# An antibody Fv against glycine cleavage system H protein

The starting design was an antibody Fv modelled against glycine cleavage system H protein from the Terrabacteria group.

Target sequence: MASAAGDSVRVGITEFAQDQLGDVVFVELPEVGKQVSAGDVFGEVESTKSVSELYAPLDGEVAAVNDAVVESPELINSDPYGEGWLIELKVADPATVEGLLDADAYQALTAG

Starting design: VH: EVQLVQSGPELKKPGASVKVSCKASGYTFRRSMLNWVRQAPGQGLEWMGWIIVANSKLTYADDFKGRFVFSLDTSVSTAYLQISSLKAEDTAVYYCERMINGENWGQGTLVTVSS VL: DIQVTQSPSSLSASVGDRVTITCITSTDINNDLNWYQQKPGKVPKLLISGANKLQPGVPSRFSGSGSGTDFTLTISSLQPEDVATYYCLQYDDGILTFGQGTKVEIK

Predicted structure:
């Protein structure tokens, strides 16, 4: 799920996707400054059950990476909407953020 | 190439302790969850538990809560299984194993407990 | 804890025979089941992951099927090199449970 502050959004894993995931053991996140398009793989989550790719919900540039989840992957399970955020995207088109906030929850996780 | 290299065979008396090592190479050690698996002579595979390297969270199977202790030394990319108060029934091959993101088994460590 | 019942415990078949091995779980585990082959004196080898995903390098005569609680490993045409003990493993609930194993022999 994404949440917005100005022209940036934070990207995380939805509660529904988290229920399918199992306990997170490792996360790989991109470098700050990486350009992504909607649907691009930006990272990877490994759990006790599977390895899954993380997909960008929007076009943008990676503005921040949550070092806390890299050090403590369990935050993704325990606080997915708070401290368990993954990346912050600086979006190319602010109107795209408005469309996302009006739509159903976005799932950033797919099975690889 | 990913490898899990275990310490050599051990011959012990009842009541002693043993520490089996499992050194990982060829991948980022923090990415792994490592399982420990026991196989007594002529018997099936028996899961003992796992340890998550990133945060040292661990789980022991019910039959292995007590005398069996998993630990890590991330400075040398090594996982350990320590067994205390050894009994004859602990005689087995002990494997470390990586699963989910790749499939890798250590070569096994035979621990023999004999008076 | 999820119980895993593997059957048969042993079987003897001729070269070319179709062999089936079954694992039944006490609760629905979706597709979270692997099949392993262990030849005498060797470490186990993963044949099939996720109930039905054949691993690289594994002969196509091996296949896995099932979901939920009932799972089957099939060897479509048994070969002499398939003599081994086979194990299923469930991994759905954050703990792992091996089946008891099936020893396959050539008669």

The structures and binding effects described here, however plausible, came from computation and were never measured. The prefixes H: and L: mark the binder's heavy and light chains, and unprefixed residues belong to the target. Numbering runs sequentially along each chain rather than following an antibody scheme.

The Fv sat over the target's Thr48–Ser50 loop and the neighbouring strands. In CDR-H3, H:Ile100 lay along that loop, while H:Asn101 met Glu46 and Val51. CDR-H1 placed H:Arg31 against Phe26, Glu28 and Glu44, and H:Met33 against Val25 and Thr48. In CDR-H2, H:Ile52 packed against Val25 and H:Asn55 hydrogen-bonded to Glu74. The light chain surrounded Lys49 with L:Asp32, L:Tyr91 and L:Asp92.

## Step 1

This step combined H:p.Ile100Gln in CDR-H3 with L:p.Tyr91Phe in CDR-L3. The isoleucine had rested against Thr48, Lys49 and Ser50, and the tyrosine against Lys49. Given these substitutions, the variant was expected to fall short of the starting design in binding the target. No reliable pose emerged. A polar amide may have covered the loop less well, although the lost tyrosine hydroxyl could also have mattered.

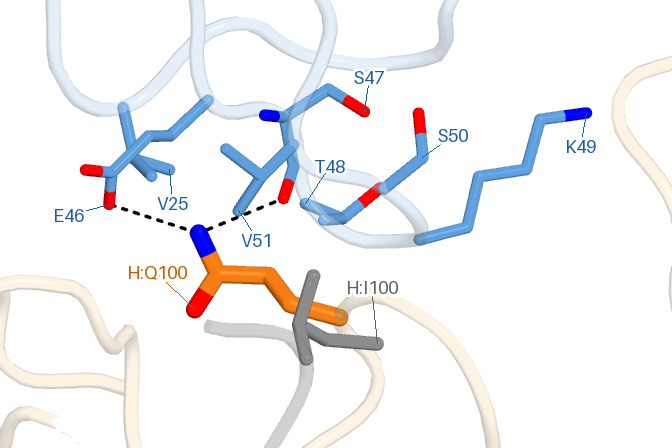
H:p.Ile100Gln beside the Thr48–Ser50 loop, with the old side chain gray, the new one orange and target residues blue. Each close-up shows one of several predicted models, with close polar atoms joined by dashes; a bond that most other predictions lack is treated as absent in the text.

## Step 2

H:p.Trp50Thr in CDR-H2 accompanied H:p.Asn101Asp. The tryptophan had only grazed Thr48, while the asparagine had hydrogen-bonded to Glu46 and packed against it and Val51. Where both were made, predicted affinity slipped. The new contacts were uncertain, but aspartate would bring negative charge toward Glu46, and removing a large ring might leave a cavity.

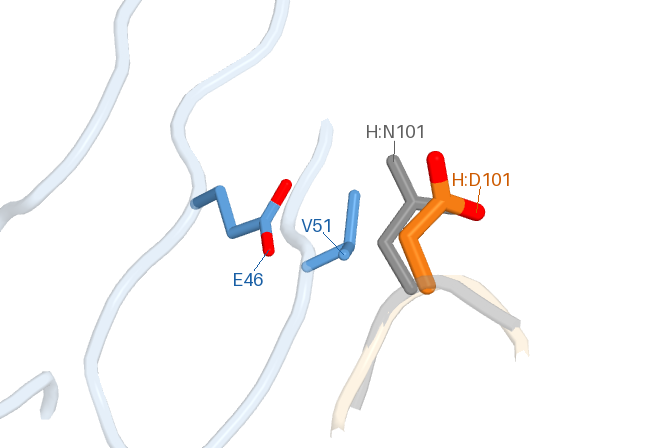
H:p.Asn101Asp with Glu46 and Val51.

## Step 3

H:p.Ile100Tyr and H:p.Asn101Ile replaced the adjacent CDR-H3 residues that had covered Thr48–Ser50 and engaged Glu46 and Val51. Probably, the pair left the binder holding the target less tightly, by prediction. Its placement was unresolved. Tyrosine may have crowded the loop, and an isoleucine side chain cannot hydrogen-bond to Glu46.

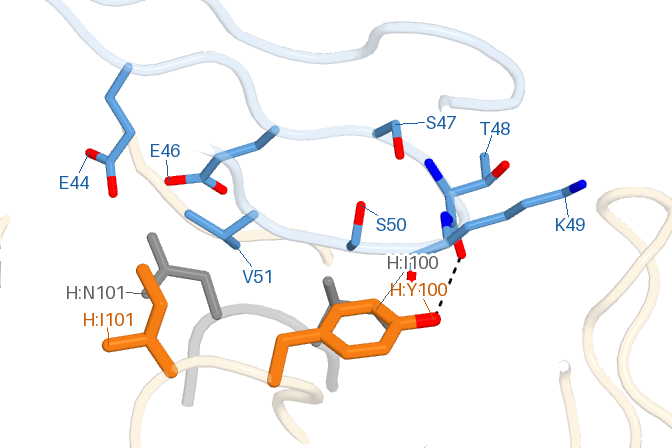
H:p.Ile100Tyr and H:p.Asn101Ile with Glu44 and the Glu46–Val51 stretch.

## Step 4

H:p.Leu34Met in CDR-H1 came with L:p.Gly94Leu in CDR-L3. Neither original residue had touched the target consistently. Given these substitutions, the variant was expected to roughly equal the best design so far in binding. Its pose was uncertain, but the result suited positions peripheral to the interface. Neither substitution was kept.

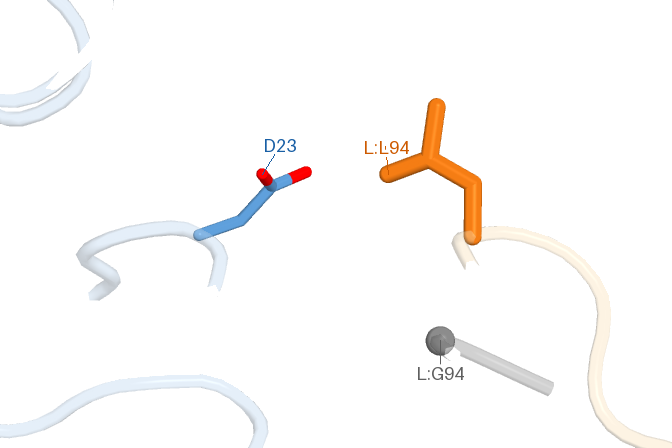
L:p.Gly94Leu with Asp23.

## Step 5

H:p.Arg31Ala and H:p.Met33His both lay in CDR-H1. The arginine had packed against Phe26 and formed salt bridges with Glu28 and Glu44; the methionine had covered Val25 and Thr48. Where both were made, modelled affinity fell, and the binder could not be placed with confidence. Alanine may have left Phe26 uncovered, or histidine may have been too polar for Val25.

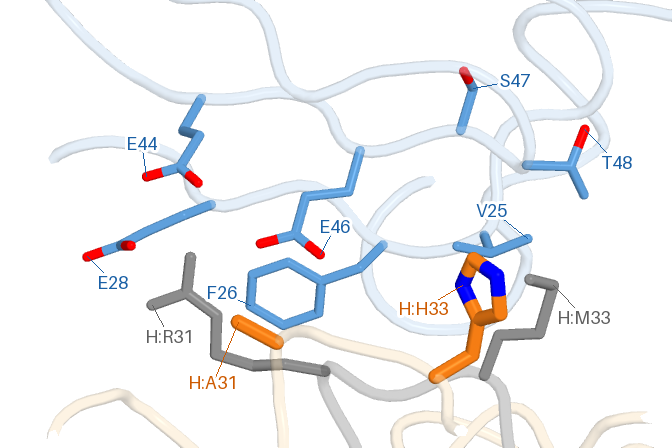
H:p.Arg31Ala and H:p.Met33His with Val25, Phe26, Glu28, Glu44 and Thr48.

## Step 6

H:p.Lys57Tyr altered a CDR-H2 residue with no persistent target contact, and H:p.Ile100Phe altered the residue lying along Thr48–Ser50. The prediction was that these probably left the binder gripping less tightly. No dependable geometry was obtained. Because phenylalanine is also hydrophobic, position 100 may have required a particular shape, though the lysine substitution could share responsibility.

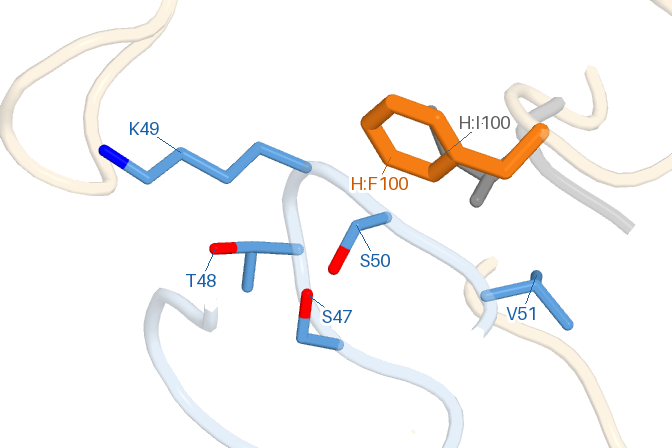
H:p.Ile100Phe with the Ser47–Val51 stretch.

## Step 7

H:p.Ala54Ile in CDR-H2 was paired with H:p.Asn101Arg. The alanine had brushed Val25, and the asparagine had engaged Glu46 and Val51. Given these substitutions, the variant was expected to surpass the best design so far in binding, and both were carried forward.

H:Ile54 packed against Pro73, in a target helix. H:Arg101 formed salt bridges with Glu44 and Glu46 while still packing against Glu46 and Val51. Added nonpolar contact and a positive charge facing an acidic strand were both plausible contributors, and this step could not separate them.

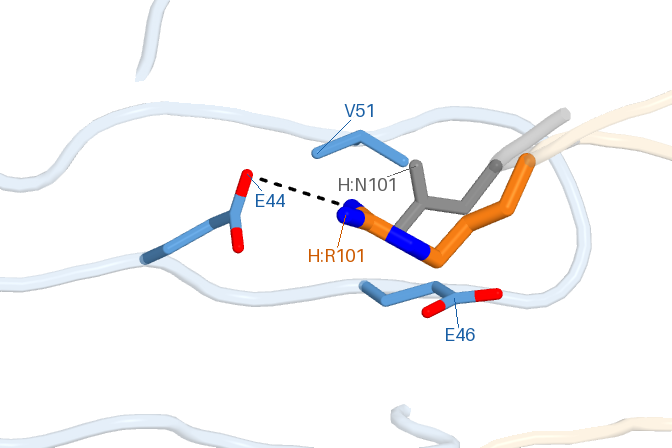
H:p.Asn101Arg with Glu44, Glu46 and Val51.

## Step 8

H:p.Ile54Leu came with L:p.Tyr91Arg. The isoleucine had rested on Pro73, while the tyrosine now touched Lys49 only lightly. Where both were made, computed affinity slipped, with no trustworthy pose. Arginine might have repelled Lys49, or leucine's different branching might have fitted Pro73 less well.

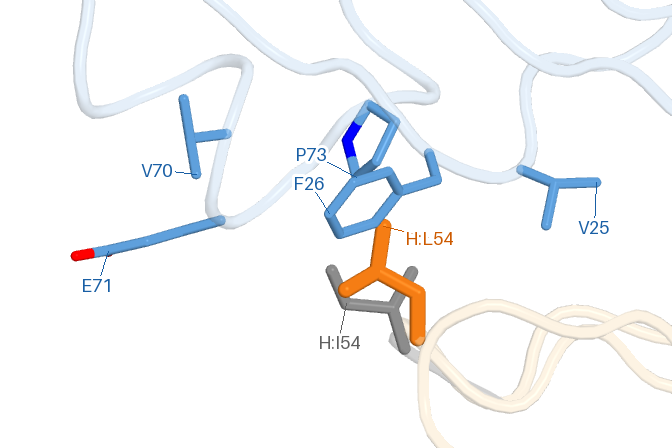
H:p.Ile54Leu laid onto the earlier design's pose, with Val25, Phe26, Val70, Glu71 and Pro73.

## Step 9

H:p.Ile100Thr and H:p.Arg101Ser replaced the CDR-H3 residues that had packed along Thr48–Ser50 and paired with Glu44 and Glu46. Probably, they left the binder attached far less tightly, as modelled. The resulting contacts could not be established, but these small polar side chains would plausibly sacrifice both packing and charge pairing.

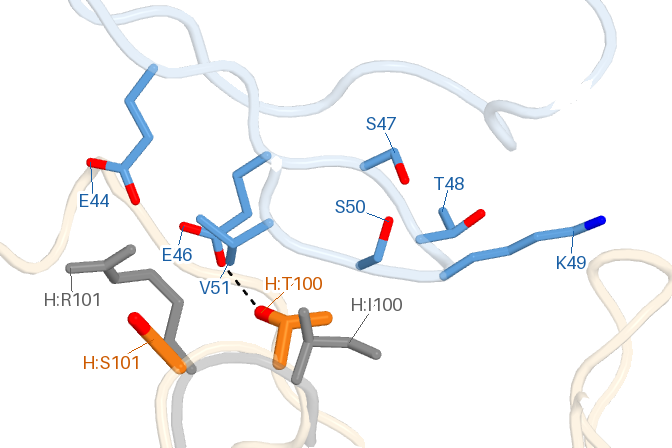
H:p.Ile100Thr and H:p.Arg101Ser with Glu44 and the Glu46–Val51 stretch.

## Step 10

H:p.Arg31Gly was combined with L:p.Asp32Asn in CDR-L1. In the best design so far, the arginine had contacted Phe26 and Glu28, and the aspartate had formed a salt bridge with Lys49. Given these substitutions, the variant was expected to bind more weakly than that design. Its pose remained doubtful. Glycine offered no side chain to Phe26, and asparagine gave up a charge without adding packing surface; either might have contributed.

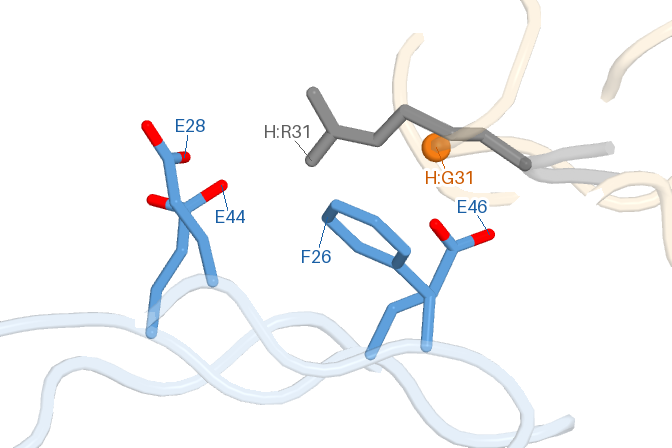
H:p.Arg31Gly with Phe26, Glu28, Glu44 and Glu46.

## Step 11

L:p.Asp32Phe alone replaced the CDR-L1 aspartate that had paired with Lys49. Where this substitution was made, predicted affinity climbed, and it joined the best design so far.

L:Phe32 packed against Lys49. Lysine has a long hydrocarbon stem beneath its charged tip, and covering it with a ring may have been worth more than the salt bridge, particularly with L:Asp92 available as an acidic partner.

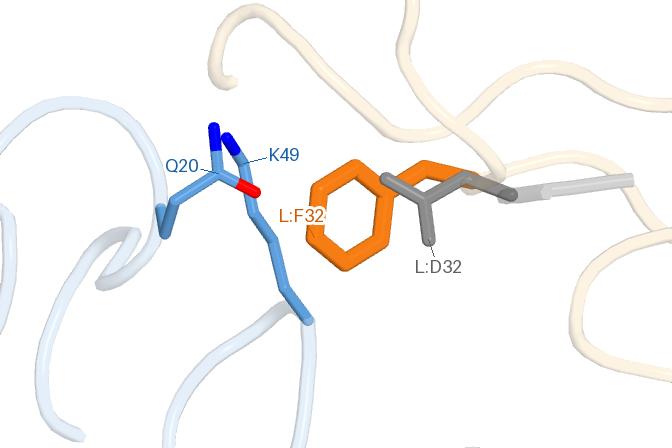
L:p.Asp32Phe with Gln20 and Lys49.

## Step 12

H:p.Arg31Thr and L:p.Phe32His replaced the arginine contacting Phe26 and Glu28 and the phenylalanine lying against Lys49. By prediction, the pair probably left the binder holding on much less tightly. No clear binding arrangement emerged. Threonine may have been too short to cover Phe26, and histidine's smaller, more polar ring may have suited Lys49 poorly.

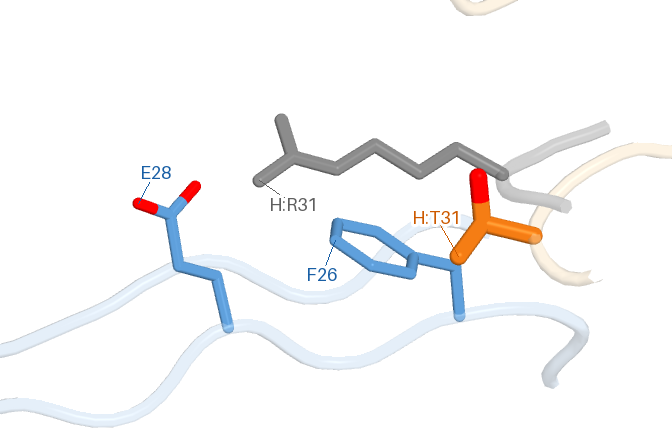
H:p.Arg31Thr with Phe26 and Glu28.

## Step 13

H:p.Arg101Lys alone changed the residue that had bridged Glu44 and Glu46 and packed against Glu46 and Val51. Given this substitution, the variant was expected to fall short of the best design so far in binding.

Lysine retained the packing and the Glu44 salt bridge but lost the bridge to Glu46. Positive charge alone therefore seemed insufficient: arginine's broad guanidinium group was probably better able to span both carboxylates.

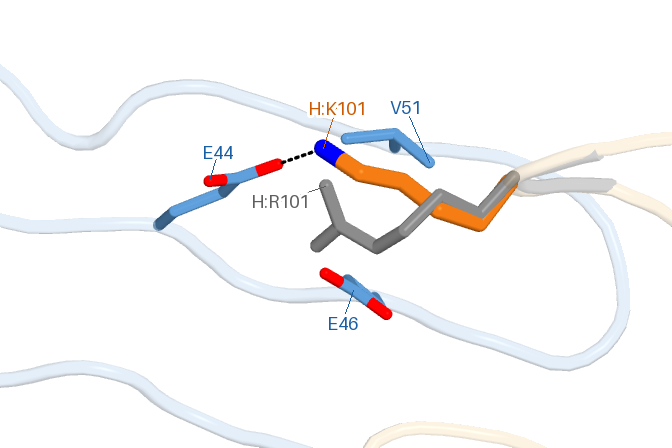
H:p.Arg101Lys with Glu44, Glu46 and Val51.

## Step 14

H:p.Ser32Asp in CDR-H1 accompanied H:p.Ile52Leu in CDR-H2. The serine had skimmed Val25, and the isoleucine had packed against it. Where both were made, modelled affinity dropped.

H:Leu52 still reached Val25, while H:Asp32 made no lasting contact. The binder shifted, losing H:Ile54's packing against Pro73, H:Asn55's hydrogen bond to Glu74 and a salt bridge that H:Lys57 had by then formed with Asp23. Altered branching or added negative charge may thus have disturbed contacts beyond the substituted positions.

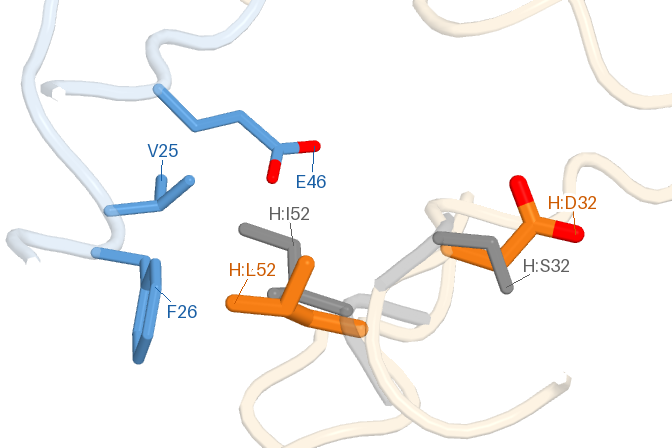
H:p.Ile52Leu and H:p.Ser32Asp with Val25, Phe26 and Glu46, the old binder laid onto the new pose.

## Step 15

H:p.Arg31His and H:p.Met33Phe replaced the CDR-H1 residues that had contacted Phe26 and Glu28, and Val25 and Thr48, respectively. Probably, they left the binder holding the target far more tightly, according to the prediction, and both were kept.

H:His31 packed against Phe26 without the Glu28 salt bridge, and H:Phe33 covered Val25 and Thr48. H:Asn55 also gained packing against Glu74. Rings may have fitted this largely nonpolar patch better than flexible chains, although neither substitution was tested alone.

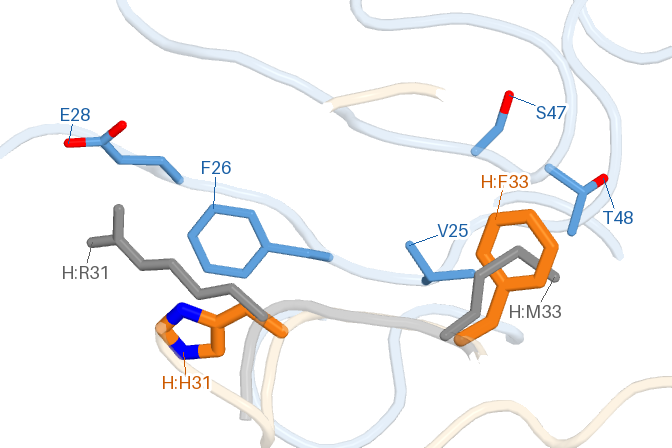
H:p.Arg31His and H:p.Met33Phe with Val25, Phe26, Glu28 and Thr48.

## The final design and the target's preferences

The best design overall came from step 15 and carried H:p.Arg31His, H:p.Met33Phe, H:p.Ala54Ile, H:p.Asn101Arg and L:p.Asp32Phe. It was predicted to bind far better than the start, with a confidently modelled interface.

Final design: VH: EVQLVQSGPELKKPGASVKVSCKASGYTFRHSFLNWVRQAPGQGLEWMGWIIVINSKLTYADDFKGRFVFSLDTSVSTAYLQISSLKAEDTAVYYCERMIRGENWGQGTLVTVSS VL: DIQVTQSPSSLSASVGDRVTITCITSTDINNFLNWYQQKPGKVPKLLISGANKLQPGVPSRFSGSGSGTDFTLTISSLQPEDVATYYCLQYDDGILTFGQGTKVEIK

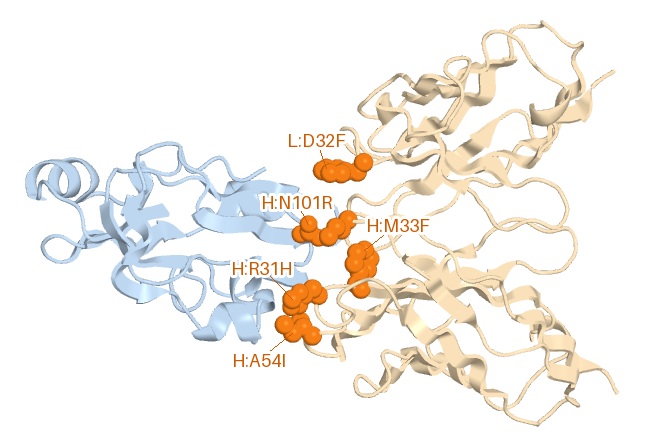
The whole final complex, with the target pale blue, the binder pale orange and side chains that differ from the start as orange spheres.

The predictions favored close packing over Val25, Phe26 and Thr48, supplied by rings at H:31 and H:33 with support from H:Trp50 and H:Ile52. They favored isoleucine at H:100 along the Thr48–Ser50 loop, and the best design also used isoleucine at H:54 against Pro73, though neither position was varied alone.

The clearest preferences came from single substitutions: arginine over lysine at H:101, facing Glu44 and Glu46, and phenylalanine over aspartate at L:32, against Lys49. That lysine also packed against L:Tyr91 and formed a salt bridge and a backbone hydrogen bond with L:Asp92. Around the edge, H:Arg30 paired with Glu71 and H:Lys57 with Asp23, while H:Asn55 hydrogen-bonded to Glu74 and L:Asn30 to Gln20.

With the caution that these came from paired substitutions, the predictions disfavored small residues at H:31, polar or aromatic replacements at H:100, acidic or uncharged replacements at H:101, and leucine in place of the CDR-H2 isoleucines. Overall, they favored well-fitted packing on the strands and around Lys49, even at the cost of a salt bridge, together with an arginine spanning Glu44 and Glu46.